# Side-chain changes in a minibinder against acyl-coenzyme A thioesterase 13

The target was acyl-coenzyme A thioesterase 13 from Brassicaceae.

Target sequence: MEDSTILNTTTYLEALAQGNGLSEIEVLILQGLELIHVGKGIIRCKLLVTDRVAGDDGTWHAGAITAVMDAIGAASVYSTGDGLHSSVDLNASFYSAAKIHEKVEVEARVKGTNGRLKSSMIEIRRERDGELIATGRLWMAPLVLKAKHTASSNLSKL

Starting binder sequence: DALIINLEFPPFPGRPSRSYTIRVRDSADGDPEIFDVTVTERIESPDGVTDRTRDMRLTAAQVRALPLSLA

A model of the two together, with the target as the first chain:
């Protein structure tokens, strides 16, 4: 069971790394992703900042960083084996920039729960010197719980 | 019943504090393909605070792309 969930999480992330994602945004932001570790409630990976995800100033666009936090944070929640979840709250803080051609390390770790909600903490650092680029906190709700309370809601599509 | 995304850019010398709050809700008119989205931008500097709020109606694809358009 745990092996199956970790295998499924790994297979999904490897597909995204090869450009075979579910959406154009996921492909854009995650193509070239290098997996370092996939475990129960923990994802560690590296990502190369390319010109496709950089803003006019040549640095990794904050919107792309936000999407990475959501994708990798959600993968870390899925890797717990506790079923599908959807995002309900993402808080991101941006401390420093990463330039085109730099690699960053992304770590997403499930840190806690509040009732049935799960929290993943995401930390992104420049590989070269360890400088903190950004942090995030993602709260996710089980799809079963969300469906029960918002049966007619379309938010789960996001 | 909302998806909330908060983006915070803390101040540095030469950069004021800037934050966005994106709130995504089901469409008020019930259209399953559209979301009602509110974006609040806040800029804090020694000269004062500005707040701007925008309301939009967006598809799921547009919501996913929205953070790419803000920063």
């Amino acid at each position: 069971m745990e092996d199956s969930t970790i295998l499924n999480t790994t297979t999904y992330l490897e597909a995204l790394a090869q450009g075979n994602g579910l959406s154009e945004i996921e492909v854009l932001i995650l193509q070239g992703l290098e997996l370092i570790h996939v475990g129960k409630g923990i994802i560690r990976c590296k990502l190369l900042v390319t010109d496709r995800v950089a803003g006019d100033d040549g640095t990794w666009h904050a919107g792309a960083i936000t999407a990475v936090m959501d994708a990798i944070g959600a993968a870390s929640v899925y890797s717990t084996g506790d079923g599908l979840h959807s995002s309900v709250d993402l808080n991101a803080s941006f401390y420093s920039a990463a330039k085109i051609h730099e690699k960053v390390e992304v770590e997403a770790r499930v840190k806690g729960t509040n009732g049935r909600l799960k929290s993943s903490m995401i930390e992104i650092r420049r590989e070269r010197d360890g400088e903190l680029i950004a942090t995030g906190r993602l709260w996710m709700a089980p799809l079963v719980l969300k469906a029960k309370h918002t049966a007619s809601s379309n938010l789960s599509k996001l | 019943d909302a998806l909330i995304i908060n983006l915070e850019f803390p101040p540095f010398p030469g950069r004021p504090s800037r934050s966005y709050t994106i709130r995504v809700r089901d469409s008020a008119d019930g259209d399953p393909e559209i979301f009602d989205v509110t974006v609040t931008e806040r800029i804090e500097s020694p000269d004062g605070v500005t707040d701007r709020t925008r309301d939009m109606r967006l598809t799921a694809a547009q919501v996913r792309a929205l953070p790419l358009s803000l920063a």

All structures and binding effects described here were computed, not measured, and remain predictions however reasonable they appear.

(1) According to the prediction, the change Arg25Tyr made the binder worse at holding the target. Arg25, in the binder's second strand, had only grazed target Leu155, and tyrosine did no more, while the binder as a whole settled into a different pose. This marginal contact did not explain the shift. The starting binder remained the parent sequence, the best so far and the basis for the next design.

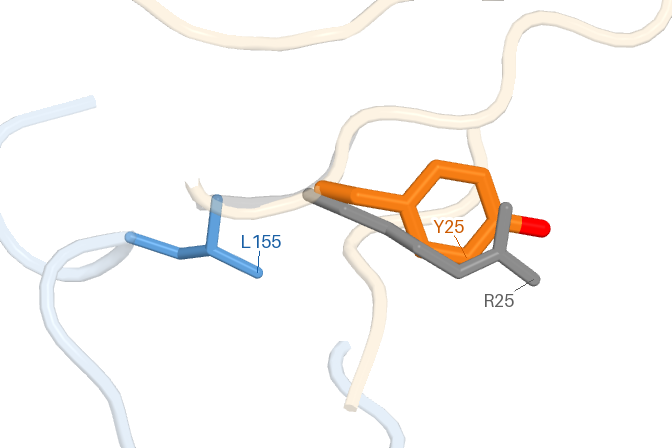
Arg25Tyr beside target Leu155, with the old binder laid onto the new pose, the old side chain in gray, the new one in orange and the target residue in blue. Only one of the repeated predictions is pictured each time, with dashes for its possible hydrogen bonds; the description keeps to bonds found in a majority of the models.

(2) The binder with Asp31Tyr was expected to bind the target less avidly than the parent sequence. Asp31 lay in a binder loop, at the very edge of contact with target Asn154, and the variant could not be placed on the target with confidence. Aspartate often stabilises turns, so the aromatic replacement may have unsettled the loop. The change was dropped.

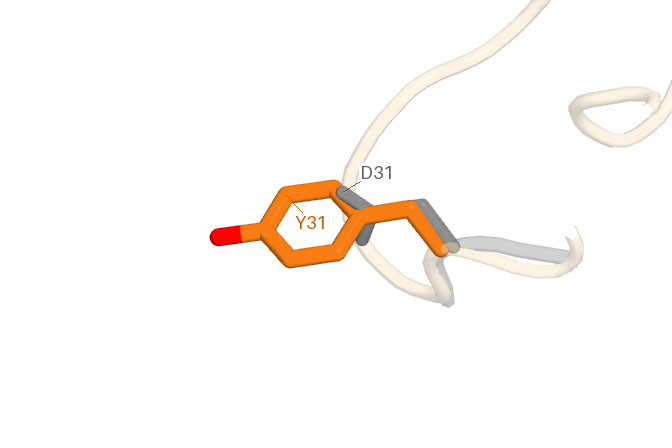
Asp31Tyr laid onto the earlier design's pose, with no target residue near enough to be drawn.

(3) With Asp31His, the modelled complex seemed more loosely bound. Again no reliable pose emerged, and the aspartate was kept. Two different rings had now failed to replace it, suggesting that its small size or negative charge mattered more than its faint contact with target Asn154, perhaps by shaping a loop in which binder Pro32 and Glu33 engaged target Lys157.

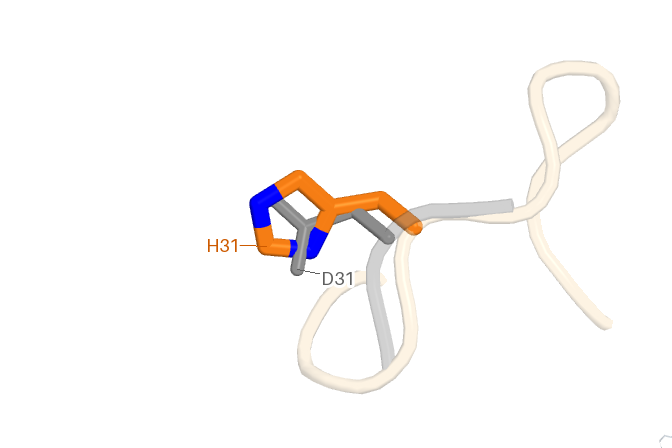
Asp31His in close-up, with no target residue near enough to be drawn.

(4) Asp1Tyr was predicted to weaken the binder's hold on the target. The aspartate at the binder's amino terminus had rested against target Thr150. Tyrosine offered more surface for packing, but the variant's position was too uncertain to show whether it was used. The parent sequence was unchanged.

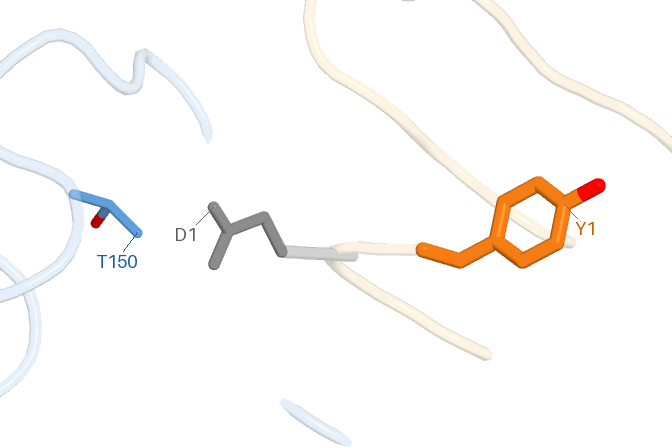
Asp1Tyr and target Thr150, with the variant laid onto the earlier design's pose.

(5) The binder with Leu3Phe and Arg15Tyr was expected to bind less avidly than the parent sequence. Leu3, in the binder's first strand, had fitted against target Ser87, Val88 and Leu158, while Arg15 had reached from a loop to hydrogen-bond with the backbone of target Phe94. The variant had no dependable pose. Crowding by phenylalanine and loss of the arginine's bond were both possible causes, and neither change was kept.

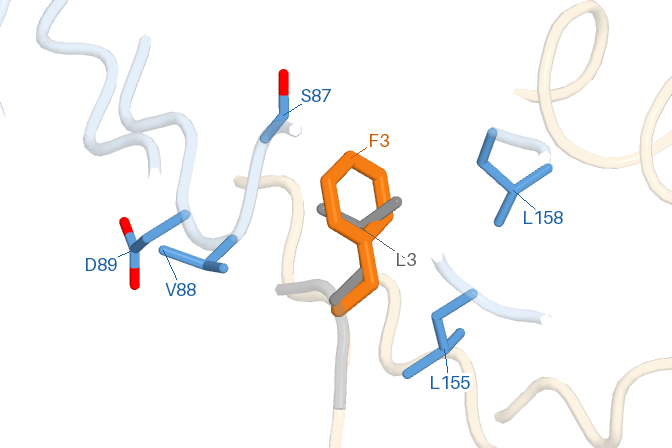
Leu3Phe with target Ser87, Val88, Asp89, Leu155 and Leu158, the variant laid onto the earlier design's pose.

(6) With Ala65Val and Pro67His, the modelled complex seemed much more loosely bound. Both positions lay in the binder's helix, where Ala65 had touched target Ile25 and Pro67 had sat against target Gly63 and Thr66. No confident placement was found. Larger side chains may have prevented these surfaces from meeting closely, although the two effects could not be separated. The pair was discarded.

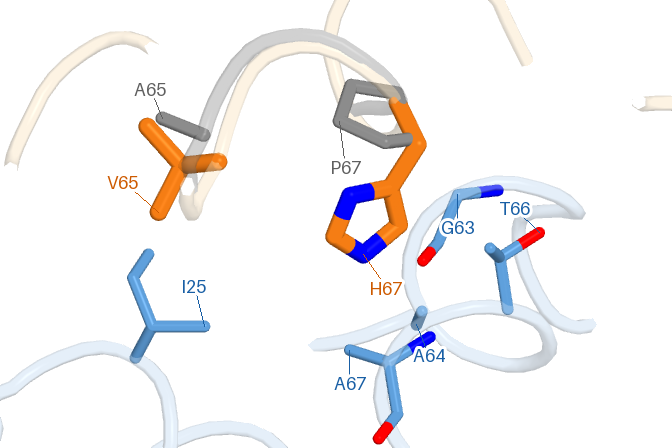
Pro67His and Ala65Val with target Ile25, Gly63, Ala64, Thr66 and Ala67, the variant laid onto the earlier design's pose.

(7) According to the prediction, Phe35Glu and Arg64Lys made the binder far worse at holding the target. Phe35, in the binder's third strand, had covered target Asn154, Leu155 and Leu158, and Arg64 in its helix had hydrogen-bonded to the backbone of target Lys157. The variant's pose was unresolved. Placing a charge against two leucines was chemically the more suspect change, but lysine's shorter reach could also have contributed. Neither was retained.

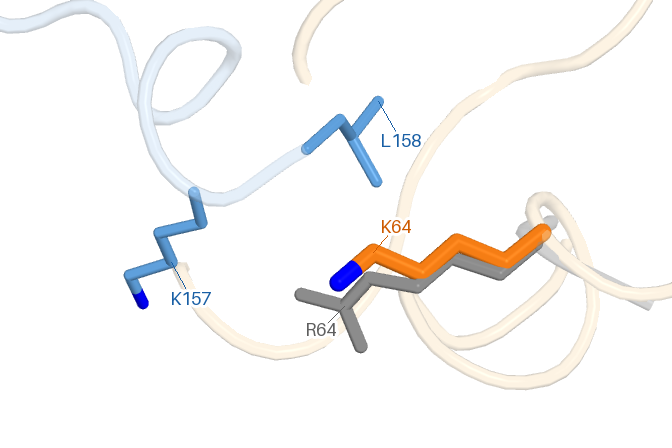
Arg64Lys with target Lys157 and Leu158, the variant laid onto the earlier design's pose.

(8) The binder with Glu8Asn was expected to bind much more avidly than the parent sequence. Glu8, in the binder's first strand, had contributed only backbone hydrogen bonds, to target Ala92 and Phe94. Asn8 kept these, added hydrogen bonds to target Asn91 and the backbone of Ala92, and lay against target Ser93. Binder Asn6 meanwhile lost its own hydrogen bond to Asn91. A short, neutral amide, able both to donate and to accept hydrogen bonds, apparently suited this polar stretch better than a longer carboxylate. This design became the parent sequence.

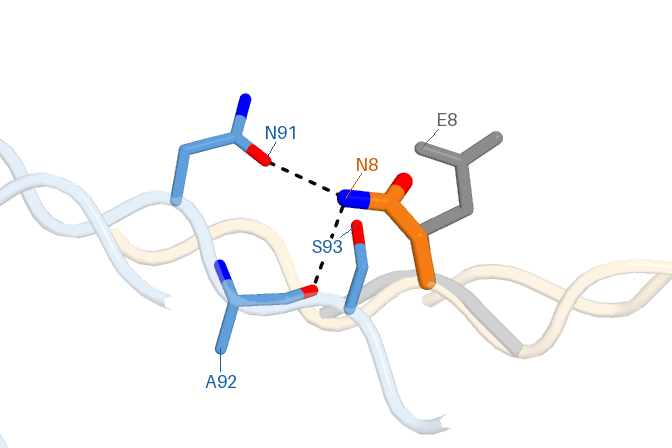
Glu8Asn with target Asn91, Ala92 and Ser93.

(9) With Phe12Leu, the modelled complex seemed more tightly bound. Phe12 had leaned on target Tyr95 from a binder loop, whereas leucine made no persistent contact with the target. The contacts therefore did not account for the gain, though they suggested that the aromatic pairing was dispensable. Leu12 was carried forward alongside Asn8.

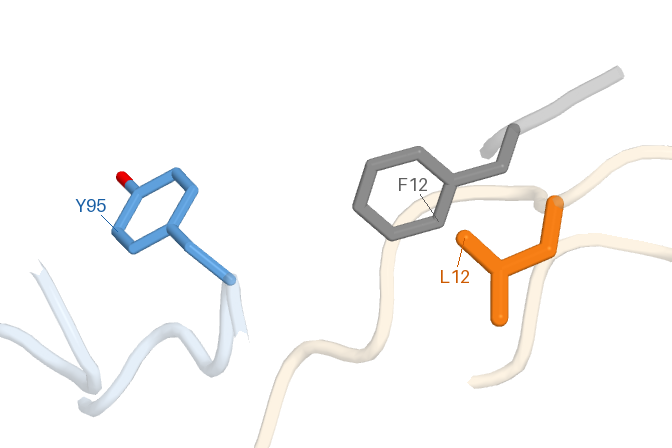
Phe12Leu with target Tyr95.

(10) Leu70Asn was predicted to make the binder far worse at holding the target. Leu70, at the end of the binder's helix, had no lasting contact with the target, yet its replacement left the pose uncertain. The leucine may have helped to pack the helix against the rest of the binder, a role poorly served by a polar amide. The change was not adopted.

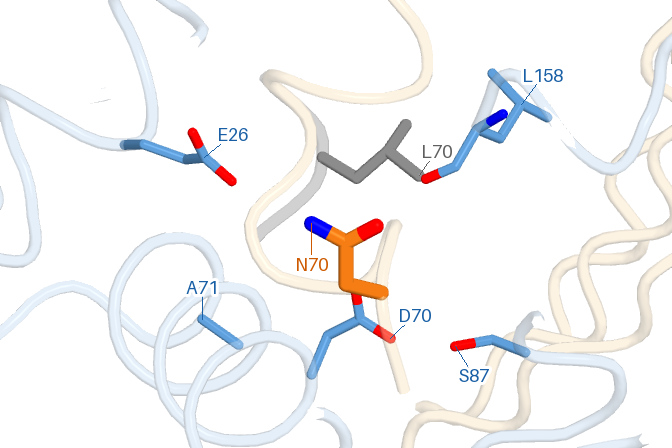
Leu70Asn with target Glu26, Asp70, Ala71, Ser87 and Leu158, the variant laid onto the earlier design's pose.

(11) The binder with Pro67Ile was expected to bind less avidly than the parent sequence. Where proline had nestled against target Gly63 and Thr66, isoleucine only brushed target His61, Gly63 and Leu155. Binder Arg64 gained contacts with target Ile25 and Leu158, but binder Ile5 parted from target Leu90 and binder Asp26 from target Ser153. Such scattered effects suggested that the compact proline helped to seat the whole binder, and it was retained.

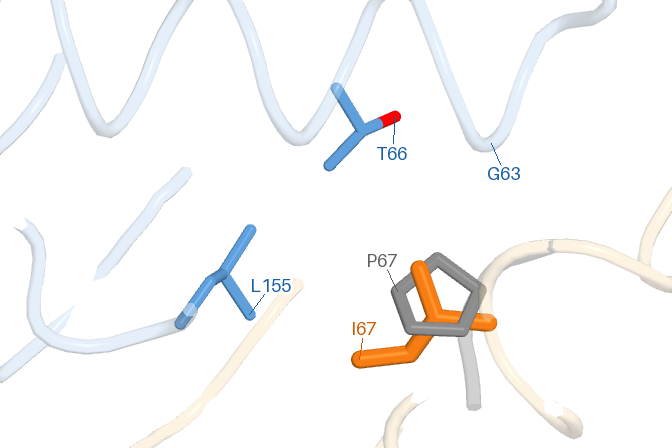
Pro67Ile with target Gly63, Thr66 and Leu155.

(12) With Ile4His and Ile5Trp, the modelled complex seemed more loosely bound. In the binder's first strand, His4 preserved the backbone hydrogen bonds to target Val88 and Leu90 and added packing against target Asp89. Trp5 lay on target Leu90 as isoleucine had, and binder Leu68 picked up a contact with target Ile25. These contacts offered no explanation for the decline, which could not be assigned to either change. The parent sequence stood.

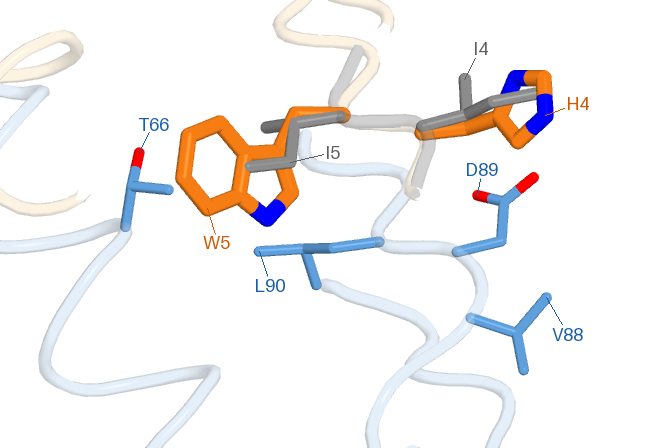
Ile4His and Ile5Trp with target Thr66, Val88, Asp89 and Leu90.

(13) According to the prediction, Ile5Trp with Leu70Asn left the binder far worse at holding the target. No trustworthy pose was obtained, so the fate of the packing between binder position 5 and target Leu90 was unknown. Leu70Asn alone had produced a similarly large loss, and this design consequently said little about tryptophan. It was set aside.

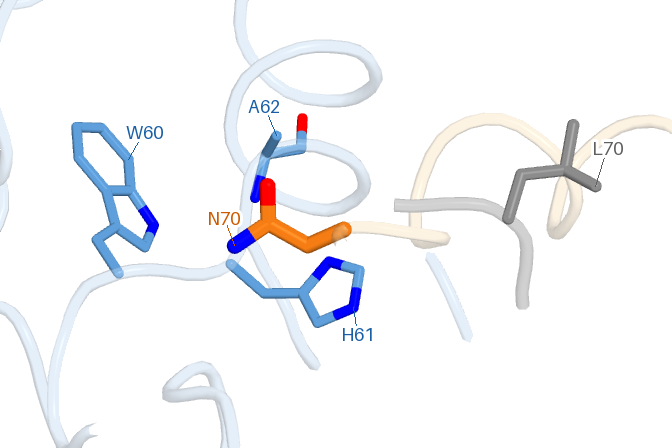
Leu70Asn with target Trp60, His61 and Ala62, the variant laid onto the earlier design's pose.

(14) The binder with Ile4Ala was expected to bind about as avidly as the parent sequence. Alanine maintained the backbone hydrogen bonds to target Val88 and Leu90, consistent with a position that worked mainly through its main chain. Binder Leu3 lost contact with target Leu158, and binder Asp26 with target Ser153, at no evident overall cost. Ile4 stayed in place.

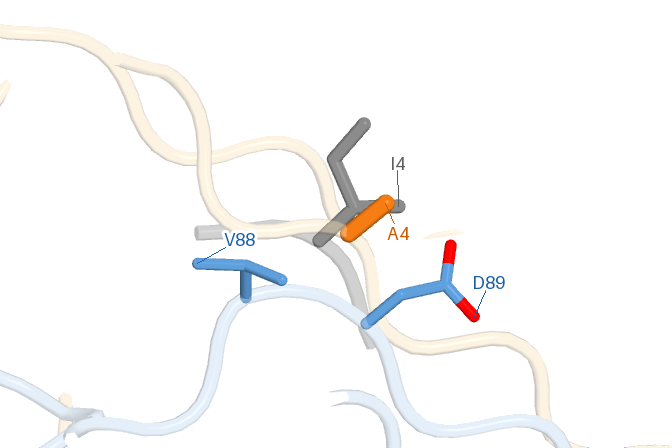
Ile4Ala with target Val88 and Asp89.

(15) With Ala2Ser, the modelled complex seemed just as tightly bound as before. In the loop preceding the binder's first strand, both alanine and serine only skimmed target Val88 and Leu155. The added hydroxyl formed no hydrogen bond to the target, and the change was not carried forward.

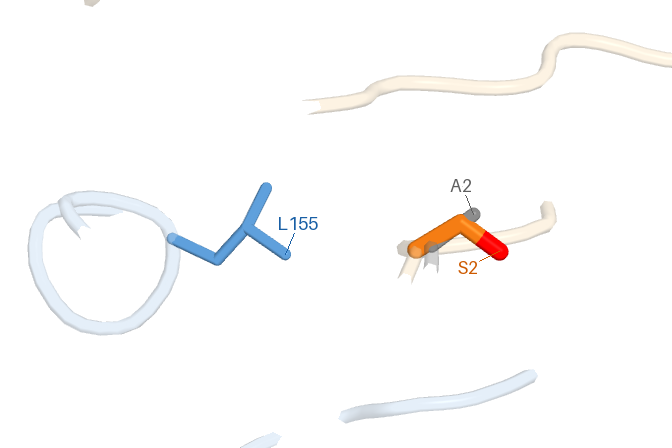
Ala2Ser with target Leu155.

(16) Asn6Ser was predicted to loosen the binder's hold on the target greatly. Asn6, in the middle of the binder's first strand, had formed backbone hydrogen bonds with target Leu90 and Ala92 while packing against target Asn91. The variant adopted another pose, in which Ser6 paired with the backbone of target Lys146. Serine could in principle have made the original backbone bonds, so the asparagine side chain probably helped to specify where the strand docked. Asn6 was kept.

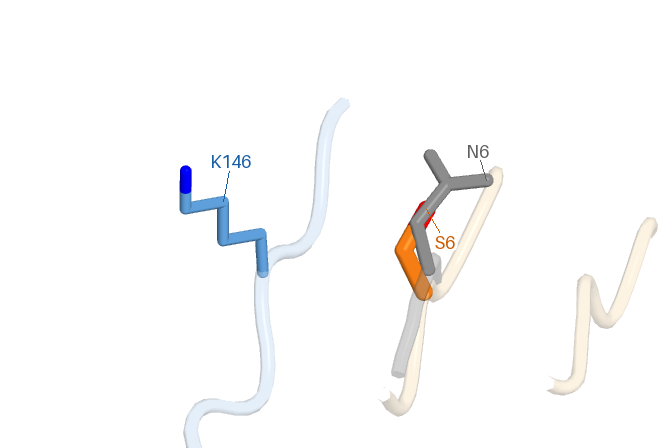
Asn6Ser and target Lys146, with the old binder laid onto the new pose.

(17) The binder with Ile5Trp and Ala71Leu was expected to bind more avidly than the parent sequence. Trp5 retained the strand's packing on target Leu90. At the binder's carboxyl terminus, alanine had scarcely reached target His61 and Ala62, whereas leucine rested on Ala62, and nearby binder Leu68 gained packing against target Ile25 and His61. Fuller nonpolar coverage of this region was a plausible cause, but neither change was tested alone, so the gain belonged to the pair. Both entered the parent sequence.

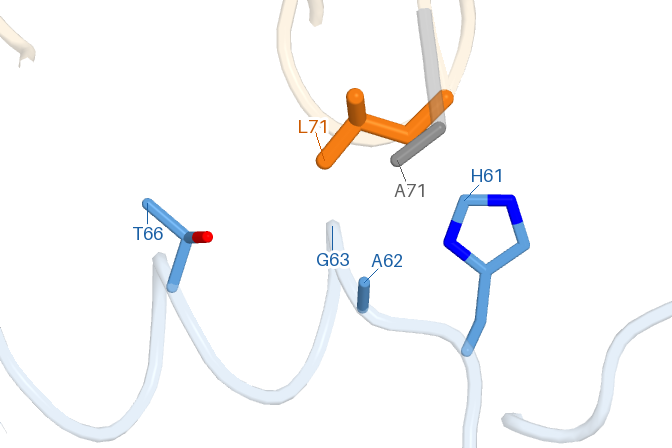
Ala71Leu with target His61, Ala62, Gly63 and Thr66.

(18) With Pro67Phe, the modelled complex seemed much more loosely bound. The proline's fit against target Gly63 and Thr66 gave way to glancing contacts with His61 and Gly63, and binder Leu68 lost its packing on target Ile25, His61 and Gly63. New contacts elsewhere, including a salt bridge from binder Glu33 to target Lys157, did not compensate. As with isoleucine, a larger side chain appeared unable to sit as proline did, and the change was rejected.

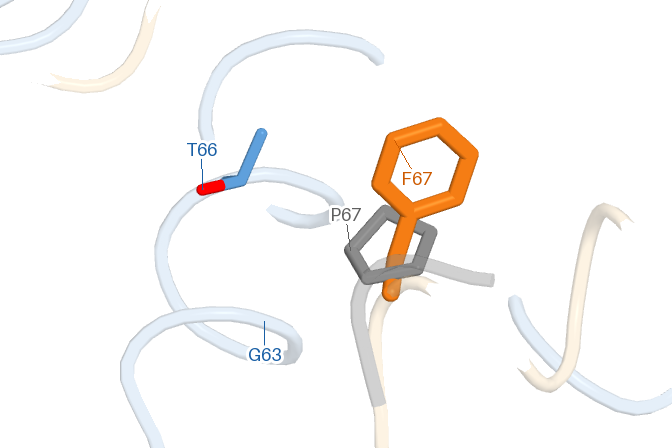
Pro67Phe with target Gly63 and Thr66.

(19) According to the prediction, Leu70Asn, now in the parent sequence carrying Trp5 and Leu71, made the binder far worse at holding the target. Asn70 only grazed target His61, and three neighbouring binder residues lost packing: Pro67 on target Thr66, Leu68 on His61 and Leu71 on Ala62. A new hydrogen bond from binder Asn6 to target Asp89 did not offset this. The pattern supported the inference that Leu70 held its neighbours in position, and the leucine was kept.

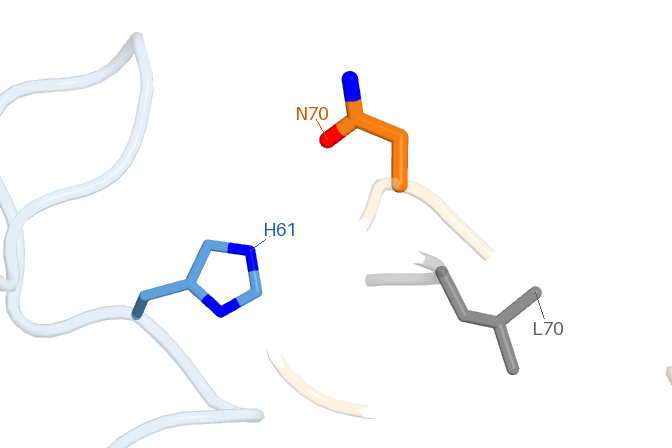
Leu70Asn with target His61.

The best design overall was design 17, which differed from the starting binder by Ile5Trp, Glu8Asn, Phe12Leu and Ala71Leu. It had a confidently modelled interface and was predicted to bind far better than the start.

Final binder sequence: DALIWNLNFPPLPGRPSRSYTIRVRDSADGDPEIFDVTVTERIESPDGVTDRTRDMRLTAAQVRALPLSLL

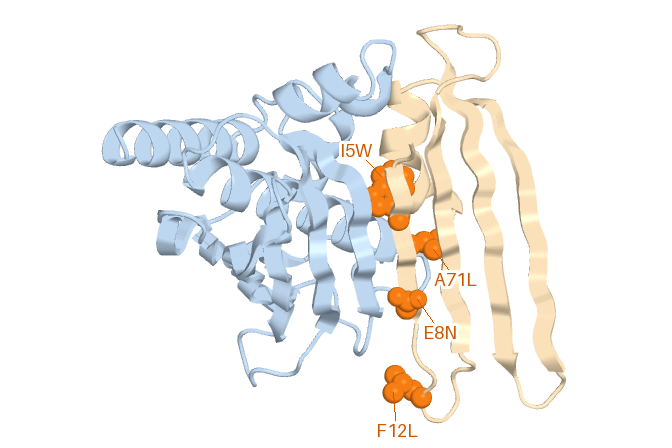
The whole final complex, with the target in pale blue, the binder in pale orange and the side chains that differ from the start as orange spheres.

Taken together, the predictions favoured a binder whose first strand paired, through the backbone of positions 4, 6 and 8, with target Val88 to Phe94. Asparagine was preferred at positions 6 and 8, beside target Asn91, while position 4 tolerated alanine. The intervening side chains were hydrophobic: Leu3 against target Val88 and Leu158, Trp5 against Leu90, and Leu7 and Phe9 against Phe94, although the last two were never varied.

Against target Ile25 and the stretch from His61 to Thr66, the predictions favoured a closely fitting nonpolar surface, with proline at binder position 67, Leu68 beside it and Leu71, introduced together with Trp5, at the terminus. Near the target's carboxyl terminus, the best design retained Phe35 on target Leu155 and Leu158, with hydrogen bonds from binder Asp26 to target Ser153 and from binder Arg64 to the backbone of target Lys157. Leucine was preferred to phenylalanine at binder position 12 despite making less contact.

The changes to avoid, on these predictions, were larger side chains at binder position 67, serine at 6, asparagine at 70, rings at 31 and tyrosine at 1 or 25. Several of these positions had little or no contact with the target, suggesting that the residues supporting the interface needed as much care as those forming it.